# A minibinder for a bacterial LTD domain-containing protein

An arginine sits on a strand of our target, with an aspartate on one side, a valine on the other and threonine-rich loops nearby. The target is a bacterial LTD domain-containing protein, possibly just one domain of it, and facing it is a 94-residue minibinder. Every structure and outcome here is predicted, and none is measured.

Here is the target: MKTKVIGSEAACGTSTTNGSNFGSTVVRLYNSGATDRVVSVETAANVLIGTFTLKAGTVEFVDKTASDEVFAAHAEVLGVGVATTT

And here is the starting binder: SLKEKIRKLKASIKDNATDFQNITKELKQLQQQAAQNPTATTTTTTTKITTATPFRRAIQELIRKDLTELRGLEKQAGEGPDEEEEEIEKILNS

The two are predicted to dock like this:
Amino acid sequence: MKTKVIGSEAACGTSTTNGSNFGSTVVRLYNSGATDRVVSVETAANVLIGTFTLKAGTVEFVDKTASDEVFAAHAEVLGVGVATTT
Amino acid sequence: SLKEKIRKLKASIKDNATDFQNITKELKQLQQQAAQNPTATTTTTTTKITTATPFRRAIQELIRKDLTELRGLEKQAGEGPDEEEEEIEKILNS
Repeated sequence: MKTKVIGSEAACGTSTTNGSNFGSTVVRLYNSGATDRVVSVETAANVLIGTFTLKAGTVEFVDKTASDEVFAAHAEVLGVGVATTT
Repeated sequence: SLKEKIRKLKASIKDNATDFQNITKELKQLQQQAAQNPTATTTTTTTKITTATPFRRAIQELIRKDLTELRGLEKQAGEGPDEEEEEIEKILNS
């Protein structure tokens, strides 16, 4: 999978009710800290899609609808919208 | 160093324990609200409870994993658990 970065990397929302969607259907998440963090993905209406642990210093790509939001407990989890190429 | 790993892990556990306490408080408030006014409970309130419950559990599991790792490191350093670690375990079980 190749990725096109769409926008500037920014901290995820830090509340289960105040997340970030990054305006994209794929988000690249990076845990810039030294602490493993739980990340939550939910719809814009706050319906849970899922959770996972993002290990310190690692990157994960999350597939979602453009309006789905990503939350993390700490601003050290950074996100940026990306697009996949075929 | 072993001492530095212990210090960093303690800091991480404390950070996540604070988040656990905050989400636990919010969840209890939502559950109390729903229980007191079941016919007036909105879809938003029910959705918040449904979303927060697994998030709280995921943080709890992460903290428990980290506490287990910390105890291993403390044994290697010849140290025992401190009072803060014991308090955090009580928080997790509340």

The binder's first helix meets target Thr35, Arg37 and Ala73, while its second lies across target Val38, Ser40 and Leu48. We compare each variant with the baseline, the best design so far.

## Around the target's Arg37

We begin on the second helix, swapping binder Leu62 to Phe. The leucine rests against target Asp36, Arg37, Val38 and Thr53. With this swap, the complex is predicted to form less readily. No reliable bound arrangement emerges, so we can only suspect that the ring is too bulky.

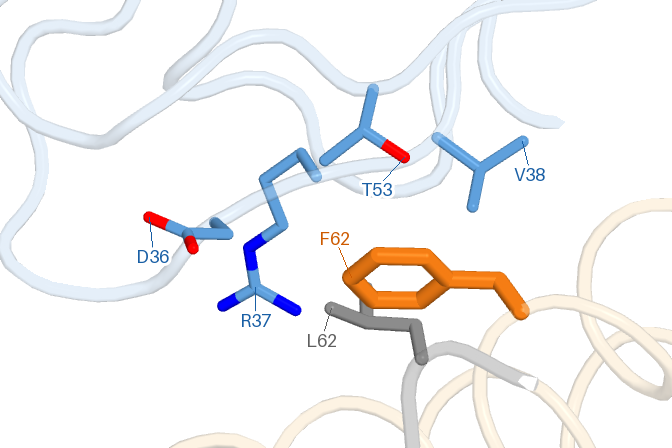
Leu62 to Phe, with the old side chain gray, the new one orange, and target Asp36, Arg37, Val38 and Thr53 blue. Each close-up shows one of several predicted models, with close polar atoms joined by dashes; only those that persist from model to model count as bonds in the text.

On the first helix, we change binder Asp19, which touches target Ala73, to His. Provided histidine is present, the binder's modelled hold loosens. Its placement is again uncertain, though giving up a negative charge near target Arg37 is a plausible cost.

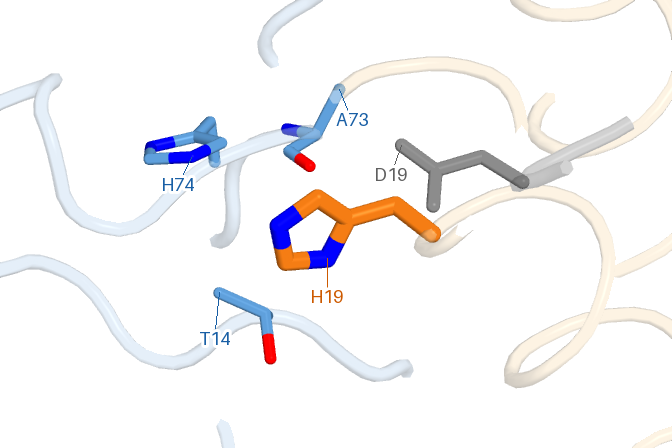
Asp19 to His, beside target Thr14, Ala73 and His74.

## Along the target's loops

Binder Lys48 lies against target Thr17, and we swap it to Leu. Predicted binding stays put, so lysine remains. Leucine touches target Thr17 and Asn46, suggesting that this spot does not require a charge.

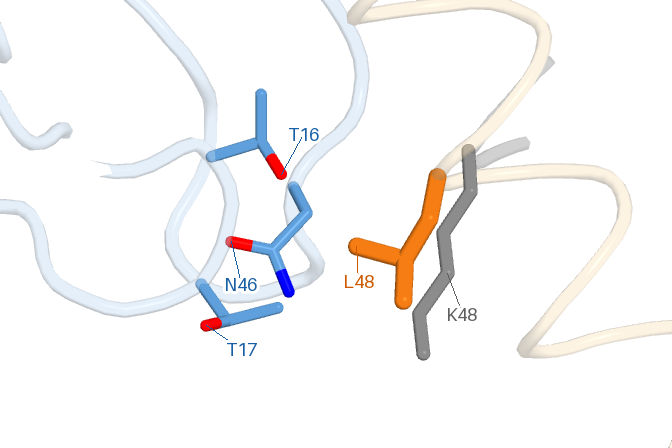
Lys48 to Leu, near target Thr16, Thr17 and Asn46.

Now take binder Asn16 to Gln, on the first helix. The asparagine only grazes target Thr35, Asp36 and Arg37. The complex is predicted to form far more readily, and this variant becomes the baseline. Glutamine settles against Thr35 and hydrogen bonds to the Asp36 backbone, probably helped by its extra methylene. Farther along, binder Glu26 gains contact with target Ser15 and the Thr16 backbone.

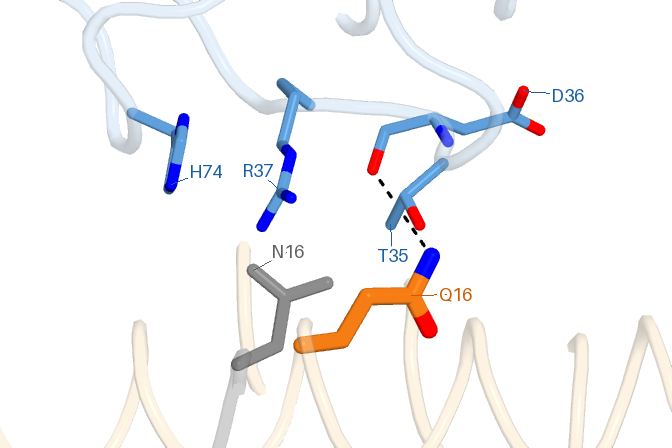
Asn16 to Gln, with target Thr35, Asp36, Arg37 and His74.

In the second helix, binder Pro54 leans on target Leu48, and we swap it to Gln. The computed hold tightens, and we carry glutamine forward. It still touches Leu48, while binder Phe55 regains contact with target Thr16. Proline lacks a backbone amide hydrogen, so replacing it may make a more regular helix.

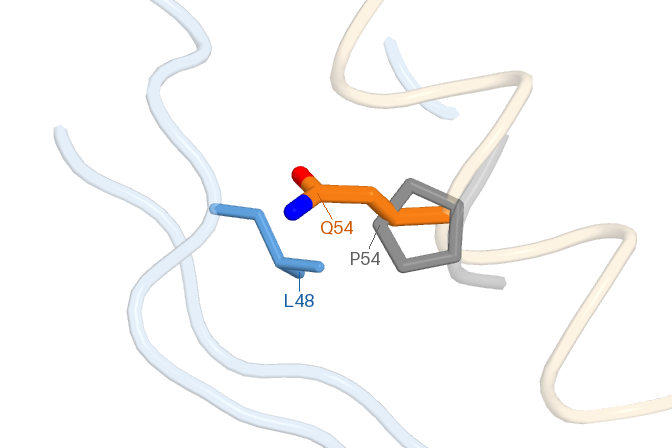
Pro54 to Gln, beside target Leu48.

## The binder's loop and its flanking helices

Binder Thr42 sits in a loop, without lasting contact with the target. What happens when it becomes Ala? Predicted binding is about the same, and we keep threonine. Alanine also stays clear of the target, which probably explains the result.

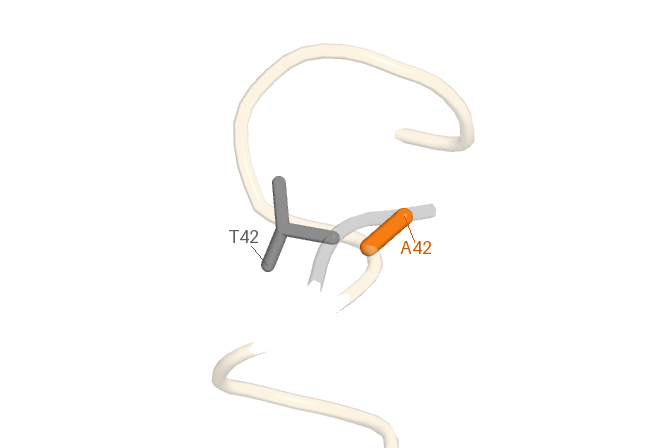
Thr42 to Ala, with no target residue close enough to draw.

Next is binder Ser12 to Glu, where serine touches target Thr35. The complex is expected to form about as readily, so serine stays. Glutamate keeps that contact and hydrogen bonds to the backbone of target Asp36, but it also approaches that residue's negative charge. The effects may cancel.

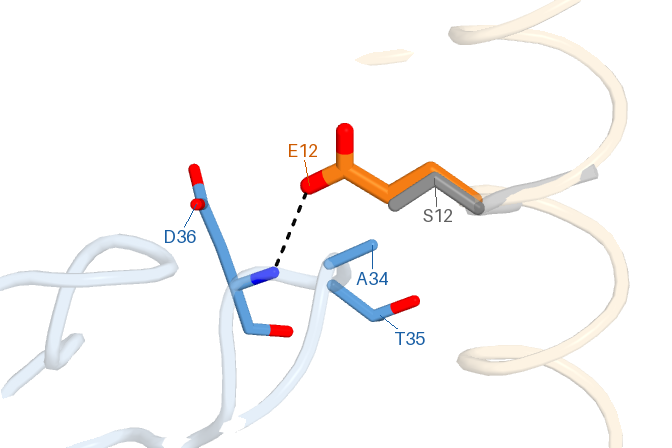
Ser12 to Glu, near target Ala34, Thr35 and Asp36.

We return to binder Lys48 to Leu, with lysine now touching target Thr17 and Asn46. The modelled grip holds, and the baseline stands. Leucine keeps both neighbours, so a hydrocarbon chain seems sufficient for these contacts.

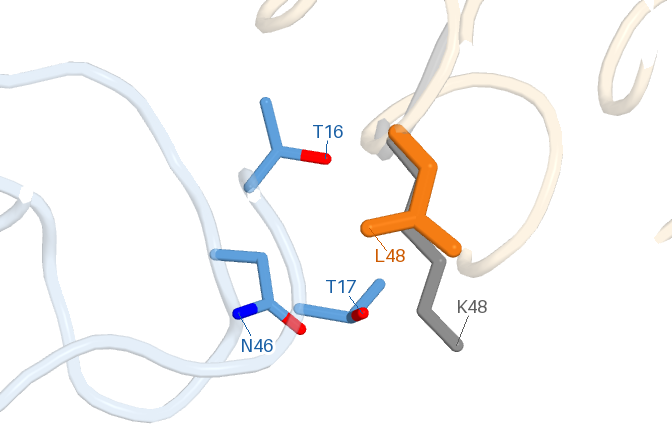
Lys48 to Leu, with target Thr16, Thr17 and Asn46.

Suppose we turn binder Gln16 back to Asn. Glutamine lies against target Thr35 and bonds to the Asp36 backbone. Predicted binding drops sharply, so we keep glutamine. Asparagine makes the backbone hydrogen bond here too, but loses the packing on Thr35, and binder Glu26 loses its packing on target Ser15. Glutamine's advantage therefore seems to involve reach and fit beyond that bond alone.

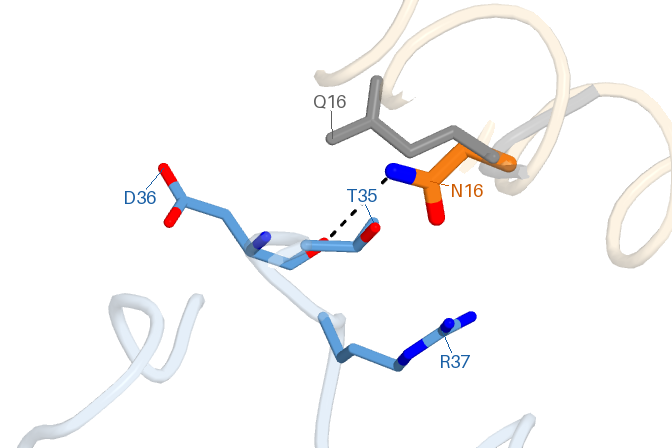
Gln16 to Asn, beside target Thr35, Asp36 and Arg37.

## Over the target's strands

Binder Phe55 spreads across target Thr16, Val38, Ser40, Phe71, Ala72 and Ala73. If we swap it to Val, the complex is predicted to form more readily, and valine joins the baseline. It touches just target Leu48 and Phe71, while binder Thr51 picks up target Thr16. Perhaps the smaller side chain lets the helix seat more comfortably, even though it covers less surface.

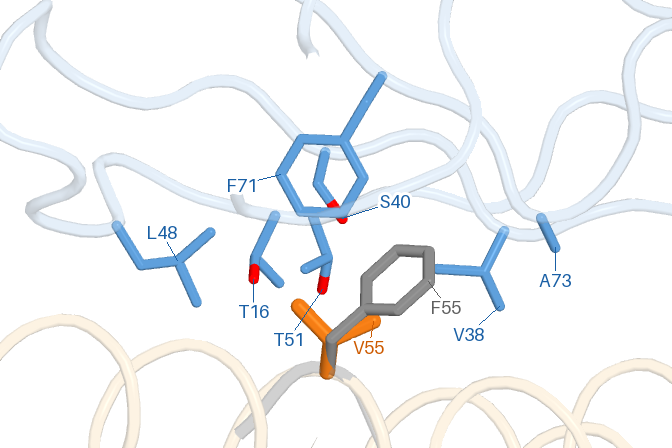
Phe55 to Val, among target Thr16, Val38, Ser40, Leu48 and Phe71.

Now consider binder Asp19 to Glu. In this baseline, aspartate touches target Ala73 and Arg37 and forms a salt bridge with the arginine. With glutamate present, the predicted hold loosens greatly, so aspartate stays. Glutamate keeps those same contacts, which leaves the loss unexplained locally. Binder Asp15 does let go of target Thr35, hinting that the longer chain shifts the helix.

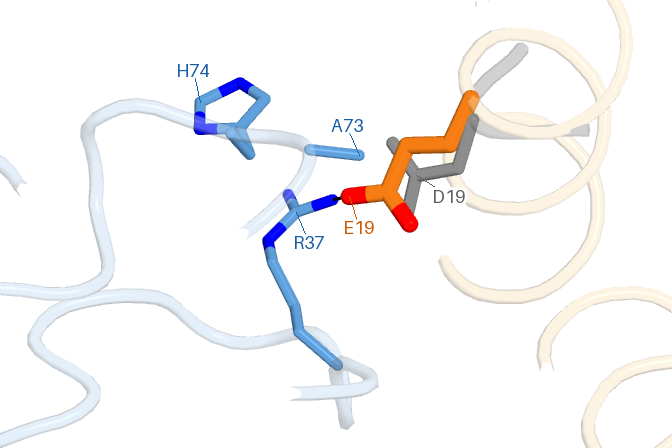
Asp19 to Glu, with target Arg37, Ala73 and His74.

## Beside the target's Thr16 and Thr17

We swap binder Lys48, still against target Thr17 and Asn46, to Arg. Computed binding hardly moves, and lysine remains. Arginine adds a hydrogen bond to Asn46, which may do little more than replace a bond to water.

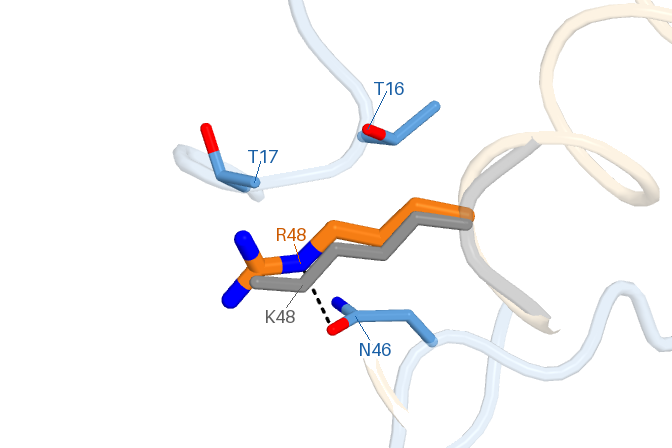
Lys48 to Arg, near target Thr16, Thr17 and Asn46.

On the first helix, binder Ile23 just brushes target Thr16. If we trim it to Ala, the complex is expected to form as readily as before, and we keep isoleucine. Alanine makes no persistent contact, and binder Glu26 moves its hydrogen bonding from target Thr16 to Thr17, possibly an even trade.

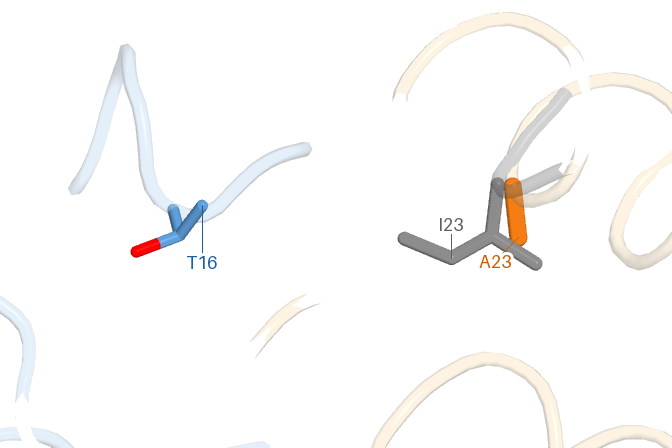
Ile23 to Ala, beside target Thr16.

Then comes binder Lys48 to His, starting from the same contacts with target Thr17 and Asn46. The modelled hold loosens, so lysine stays. Histidine touches both and hydrogen bonds to Asn46 just as arginine does, so these contacts don't explain the difference. Its rigid ring may disturb the wider fit, since binder Asp19 loses packing on target Arg37, as does binder Glu26 on target Ser15.

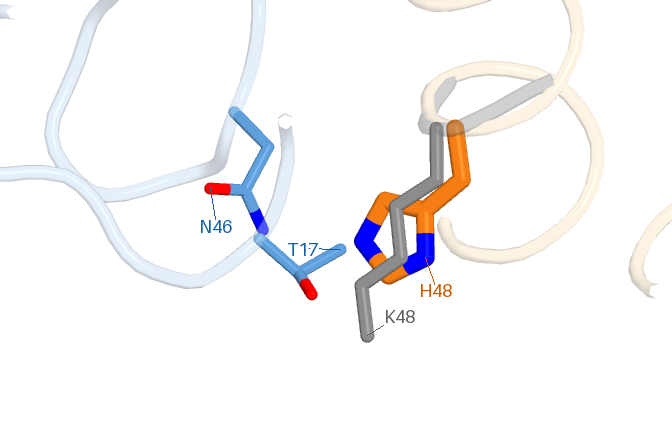
Lys48 to His, with target Thr16, Thr17 and Asn46.

## From the binder's loop into its second helix

We revisit binder Thr42 to Ala, with threonine still making no steady contact. Predicted binding stays level, and the baseline is unchanged. Alanine finds no partner either, as we might expect outside the interface.

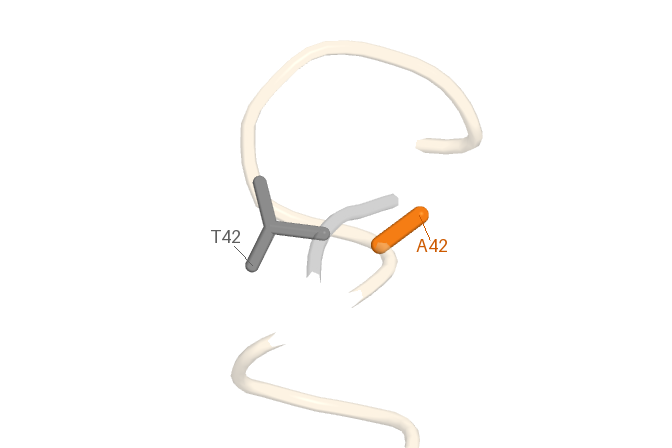
Thr42 to Ala, with no target residue near enough to show.

Binder Ala58 touches the target's Thr51. If it becomes Gln, the complex is predicted to form about as readily, so alanine remains. Glutamine meets the same threonine, and its amide apparently finds nothing useful to add.

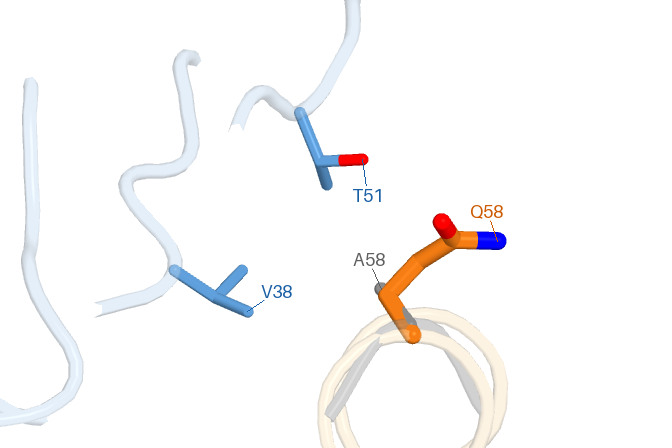
Ala58 to Gln, near target Val38 and Thr51.

Now we swap the binder's own Thr51 to Tyr. The threonine nestles against target Thr16 and Leu48 and hydrogen bonds to the backbone of target Asn46 and Leu48. With tyrosine present, the computed grip weakens, and we keep threonine. The ring reaches more of the target and hydrogen bonds to its Ser40, but the backbone bonds disappear and binder Val55 loses target Leu48. Those losses probably outweigh the added contact.

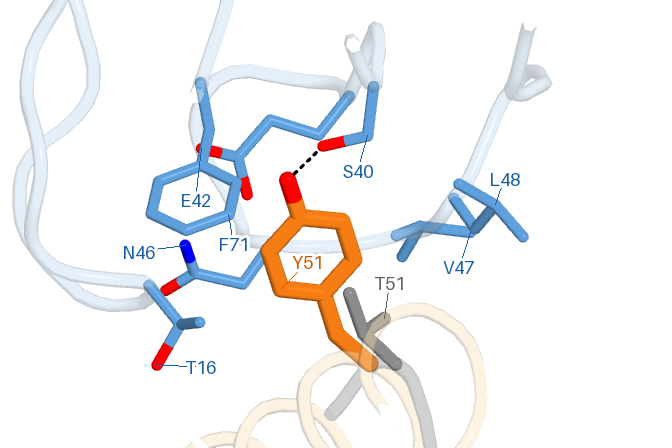
Binder Thr51 to Tyr, among target Thr16, Ser40, Glu42, Asn46 and Leu48.

## At the target's Thr35 and Arg37

Take binder Asp15 to Pro, in the first helix. The aspartate touches and hydrogen bonds to target Thr35 and forms a salt bridge with target Arg37. Predicted binding stays put, and aspartate remains. Proline keeps only the packing on Thr35, while the backbone of binder Ser12 gains a hydrogen bond to that threonine. This may compensate, particularly with binder Asp19 still paired to the arginine.

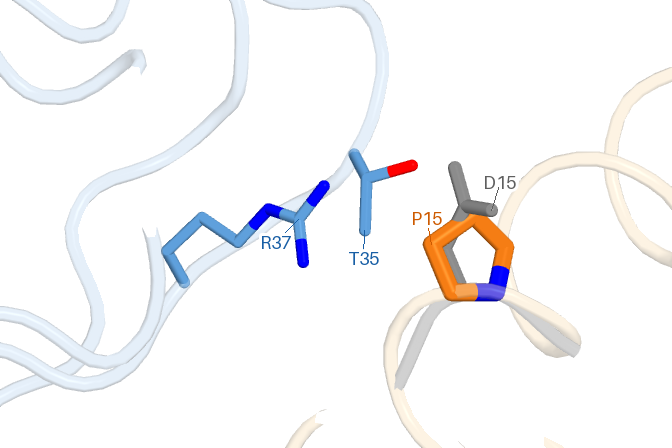
Asp15 to Pro, beside target Thr35 and Arg37.

## The whole interface

The best design overall carries Asn16 to Gln, Pro54 to Gln and Phe55 to Val. Its interface is modelled with confidence, and it is predicted to bind far better than the start.

Here is its sequence: SLKEKIRKLKASIKDQATDFQNITKELKQLQQQAAQNPTATTTTTTTKITTATQVRRAIQELIRKDLTELRGLEKQAGEGPDEEEEEIEKILNS

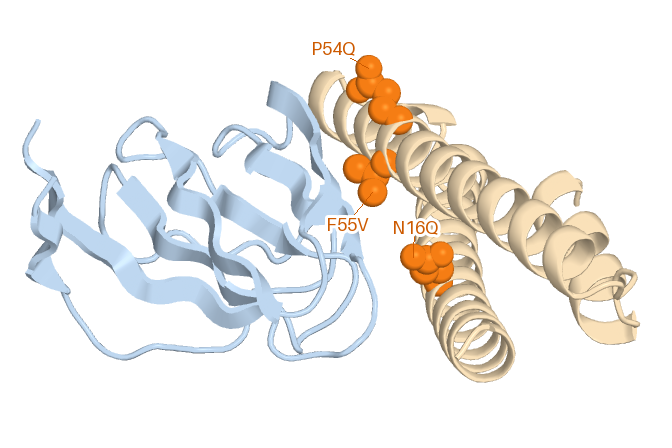
The final complex, with the target pale blue, the binder pale orange and the changed side chains as orange spheres.

So what does this target want? On the binder's first helix, the predictions favor glutamine at 16, reaching target Thr35 and the Asp36 backbone, and a short acid, aspartate, at 19 against target Arg37. On the second, they favor threonine at 51 to bond with the target's backbone, glutamine over proline at 54, compact valine at 55 against target Leu48 and Phe71, and leucine at 62 against target Val38 and Thr53.

Binder positions 12, 15, 23, 42 and 58 tolerate the swaps we have seen, and 48 accepts lysine, leucine or arginine. The predictions argue against shortening the side chain at 16, lengthening the acid at 19, or placing histidine at 19 or 48. They also favor keeping large aromatic rings out of 51, 55 and 62, even where a ring touches more of the target.